# Nanobody binding at the helical face of a phosphocarrier protein

A phenylalanine on a helix, met by both CDR2 and CDR3 of the starting nanobody (VHH), is the landmark of this site. The target is a phosphocarrier protein from the Terrabacteria group. Every structure and binding outcome here is predicted rather than measured.

Target sequence: MEQCKYVITDELGIHARPAGQLVQLAGKFACELRLVNAQGEQCDLRQVFKVLSLGVRCGDQVTVVADGVDESAACAALQAFLRENL

Starting binder sequence: EVQLVESGGGLVQPGGSLRLSCTTSTSSFSDYIMGWYRQAPGKQRELVASIVGDDLTEYADSMKGRFTISRDNARNTVFLEMNNLTTEDTAVYYCNALRGYYGSDEYDYWGQGTQVTVSS

Numbering runs sequentially along each chain and follows no antibody scheme. The phenylalanine is target F49, which forms a hydrophobic patch with V48 and L52. Binder residues I33, S50, V52, L56, E58 and Y102 cover this patch. On another target helix, R17 forms a salt bridge with binder D31, while CDR3 reaches the target loops carrying L12 and G55 to R57.

Each mutant is made from, and compared with, the reference: the best design so far, initially the starting binder.

## CDR1 and CDR2 against the helices

The prediction for D31A is much poorer binding. In the reference, binder D31 in CDR1 pairs with target R17. Alanine has no charge to offer the arginine, and the mutant has no reliably modelled pose, which suggests that the salt bridge helps hold the binder in place. D31 stays.

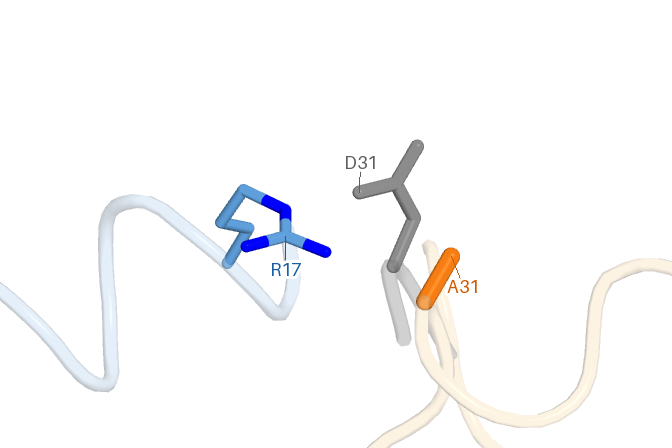
D31A beside target R17, with the old side chain in gray, the new one in orange and target residues in blue. Only one of the repeated predictions is pictured each time, with dashes for its possible hydrogen bonds; the text goes by what most predictions agree on, which may be fewer bonds.

The binder bearing L56Y is predicted to stick to the target far worse than the reference. Binder L56 in CDR2 rests against target V48, one aliphatic side chain on another. A rigid tyrosine ring may be too bulky here, though the mutant's placement is too uncertain to show its contacts. Leucine is retained.

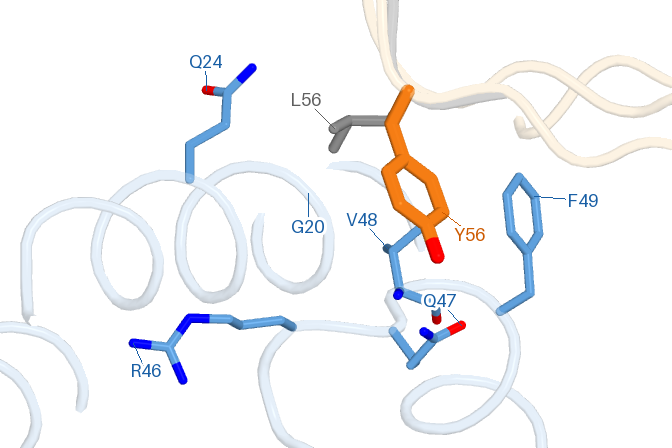
L56Y laid onto the reference pose, near target G20, Q24, V48 and F49.

Adding Y32W to the binder should make binding much weaker. Binder Y32 only grazes target A16, and no dependable complex emerges with tryptophan. So slight a contact does not explain the loss, although Y32 may help shape CDR1 for its neighbours D31 and I33. The substitution is dropped.

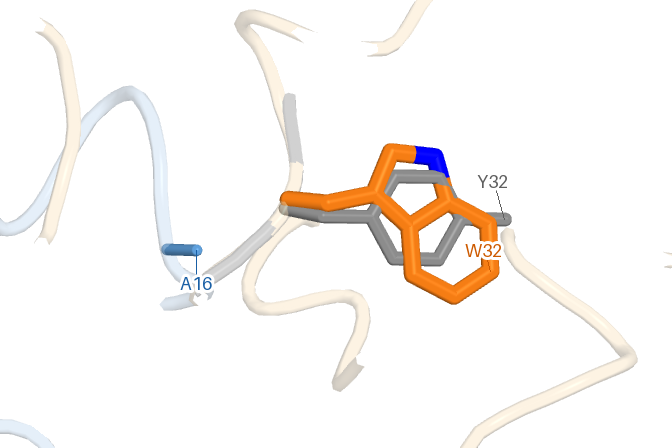
Y32W superimposed on the reference pose, with target A16.

V52W is predicted to reduce affinity sharply. Binder V52 in CDR2 sits against target V48 and F49, where a small hydrophobic side chain is a natural match. The tryptophan mutant cannot be placed with confidence, plausibly because its double ring needs more room than the patch allows.

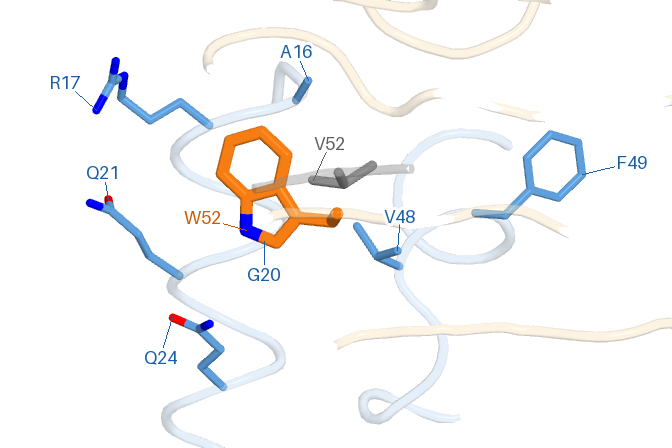
V52W among target residues including A16, R17, G20, V48 and F49.

In modelled binding, the V52Q mutant is severely impaired. Glutamine brings a polar amide to the position where valine meets target V48 and F49, and the pose is again unresolved. Together, the two substitutions suggest that binder position 52 needs to be both compact and nonpolar. The starting binder remains the reference.

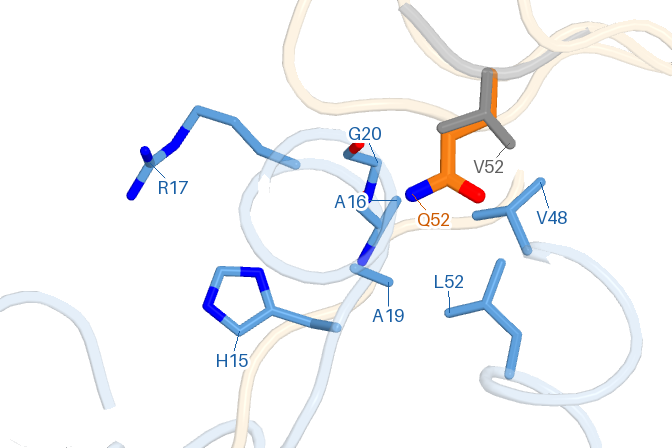
V52Q laid onto the reference pose, with target residues including A16, R17, V48 and L52.

As far as predicted binding goes, S30E is beneficial. Binder S30 in CDR1 has no consistent contact with the target, whereas the longer glutamate just reaches target R17. Although the contact is marginal in this model, another negative charge beside D31 probably complements the arginine. S30E is carried forward into the new reference.

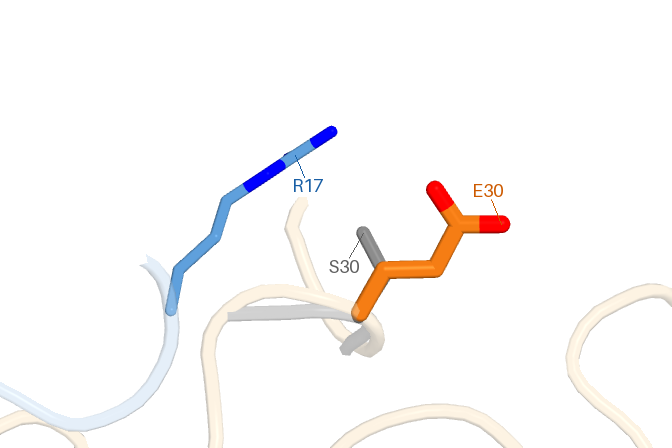
S30E beside target R17.

## CDR3 near target L12 and A16

For L98M, the computed result is poorer binding. Leucine and methionine at this CDR3 position both merely brush target A16, so the direct contact offers no explanation. Further along the loop, binder Y101 loses a contact that it makes with target L52 in the reference, hinting at a shift in how CDR3 lies. L98 stays.

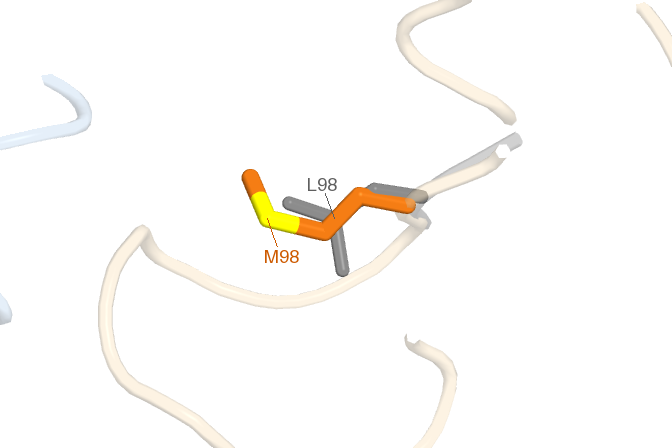
L98M, with no target residue close enough to be drawn.

With R99V, the binder is expected to hold the target less well than the reference does. Binder R99 lies against target L12 and forms a backbone-to-backbone hydrogen bond with target A16. Valine keeps that bond but loses the L12 contact, and binder Y101 comes away from target V56. The long aliphatic stem of arginine appears to supply reach that valine lacks, and R99 is kept.

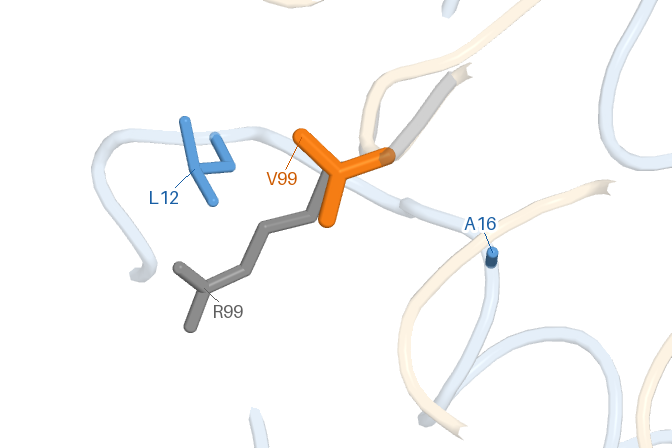
R99V with target L12 and A16.

## The hydrophobic patch around target F49

Introducing I33M should make binding much tighter. Binder I33 in CDR1 touches target A16 and L52. Methionine keeps L52 and exchanges A16 for F49, while binder L56 gains a contact with target G20. The likely reason is that the longer, unbranched side chain can settle against the phenylalanine ring, a broader nonpolar surface than alanine offers. The reference now carries S30E and I33M.

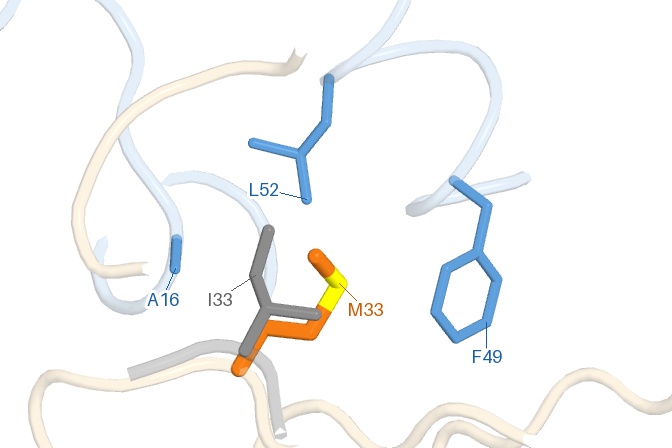
I33M with target A16, F49 and L52.

L56Y, compared with this updated reference, is predicted to reduce affinity greatly. Binder L56 now contacts target G20 and V48. Tyrosine keeps V48 but meets V23 in place of G20, and binder Y101 loses target L52 and V56. Those losses in another loop suggest that making room for the ring disturbs the seating of the whole binder. Leucine stays.

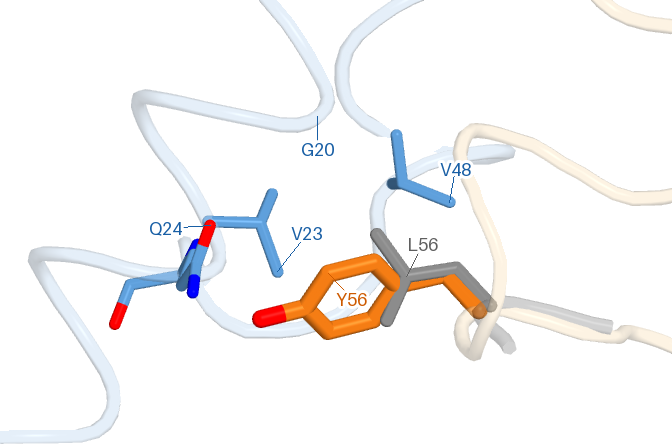
L56Y with target G20, V23, Q24 and V48.

## Around target A16 and R17

Predicted binding of the D31T mutant is strongly impaired. Threonine still touches target R17 but cannot form the salt bridge that binder D31 makes. Since both uncharged replacements, alanine and threonine, fare badly, the charge seems to be what matters. The neighbouring binder E30 does not appear to compensate, and D31 is retained.

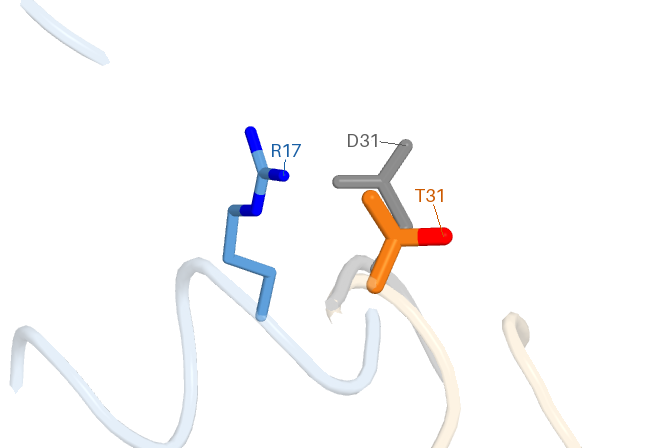
D31T beside target R17.

For computed binding to the target, R99D is highly detrimental. Aspartate gives up the arginine's contact with target L12 and its backbone bond to A16, and hydrogen-bonds to target H15 instead. Binder Y101 gains a hydrogen bond to target R57 but loses L52 and V56. The salt bridge that binder E30 makes with target R17 in the reference also disappears. As with valine, a short side chain seems unable to preserve the CDR3 packing, and the new polar contacts do not make up for it. R99 stays.

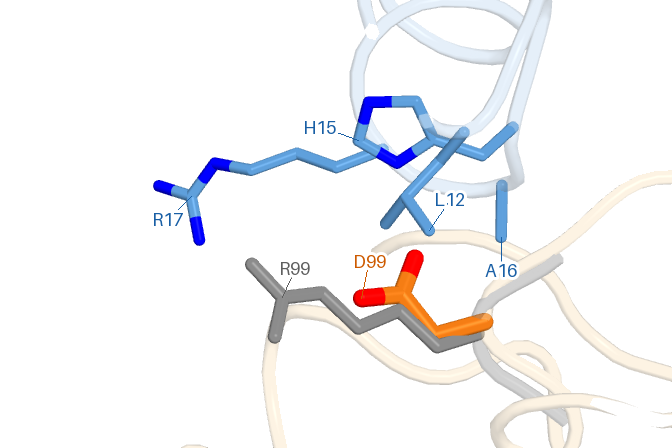
R99D with target L12, H15, A16 and R17.

The forecast for Y32R is much poorer binding. Arginine, like the tyrosine it replaces, hardly reaches target A16, but contacts change elsewhere. Binder L56 picks up target V23, and binder E58 gains contact with target Q47 and a hydrogen bond to the V48 backbone. Meanwhile binder S50 and V52 leave target F49, and Y101 leaves target L52. Taken with Y32W, this suggests that the tyrosine supports the interface indirectly. The reference is unchanged.

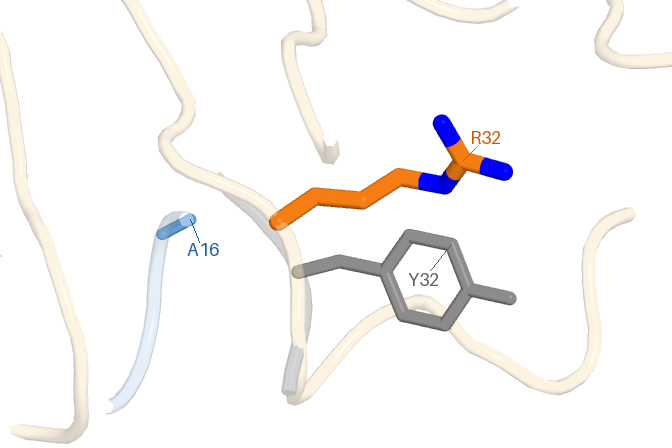
Y32R beside target A16.

## The target helix bearing V48, F49 and L52

The binder bearing L56M is predicted to grip the target far less well than the reference. Methionine keeps leucine's contacts with target G20 and V48 and adds Q24. However, binder Y101 loses target L52 and V56, and binder Y102 loses target F49. As with tyrosine, a longer side chain here seems to come at the expense of CDR3 packing, and the substitution is not kept.

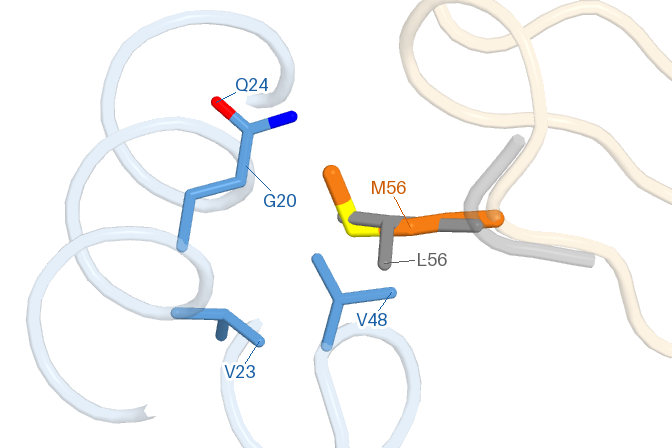
L56M with target G20, V23, Q24 and V48.

Putting M33D into the binder should make binding far weaker. Binder M33 lies against target F49 and L52, whereas the aspartate mutant yields no trustworthy pose. A short, charged side chain would probably lose that packing and be costly to bury against a nonpolar surface. Methionine is retained.

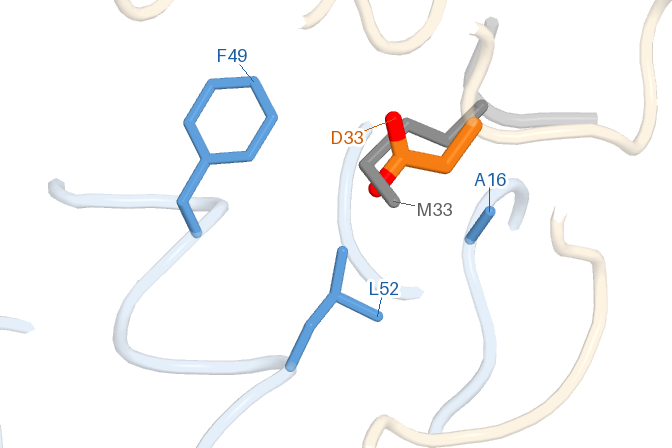
M33D with target A16, F49 and L52.

L56D is predicted to reduce affinity relative to the reference. Aspartate still touches target V48 but loses leucine's contact with G20, and its charge is a poor match for valine. The penalty is smaller than with tyrosine or methionine, so binder position 56 may tolerate extra length even less than it tolerates charge. L56 stays.

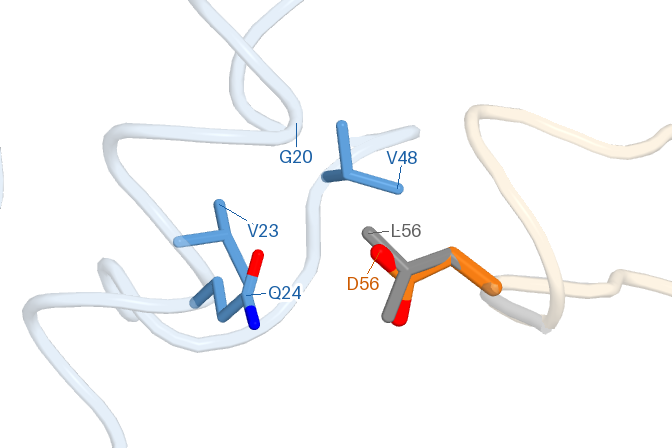
L56D with target G20, V23, Q24 and V48.

## The whole interface

The best design carries S30E and I33M. It is predicted to bind far better than the starting binder, and its interface is modelled with confidence.

Final binder sequence: EVQLVESGGGLVQPGGSLRLSCTTSTSSFEDYMMGWYRQAPGKQRELVASIVGDDLTEYADSMKGRFTISRDNARNTVFLEMNNLTTEDTAVYYCNALRGYYGSDEYDYWGQGTQVTVSS

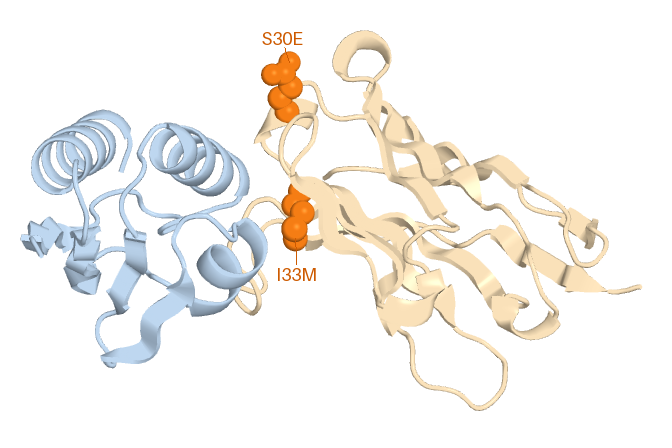
The final complex, with the target in pale blue, the binder in pale orange and the substituted side chains E30 and M33 as orange spheres.

The predictions favor acidic side chains at binder positions 30 and 31, both of which form salt bridges with target R17 in the final model. Over the target's V48, F49 and L52 patch, they favor closely fitted nonpolar residues: a flexible methionine at 33, a compact valine at 52 and leucine at 56.

In CDR3, the preferred residue at 99 is the long arginine, which reaches target L12 while its backbone bonds to A16. Binder Y101 and Y102 spread aromatic surface over target F49, L52, S53 and the G55 to R57 loop, and Y102 adds a backbone hydrogen bond to L52. Neither tyrosine is substituted here, but lost Y101 packing repeatedly accompanies weaker predicted binding.

The predictions argue against removing the charge at 31, putting aspartate at 33 or 56, placing a bulky or polar residue at 52, lengthening 56 or shortening 99. They also favor keeping binder Y32 and L98, even though both scarcely touch the target.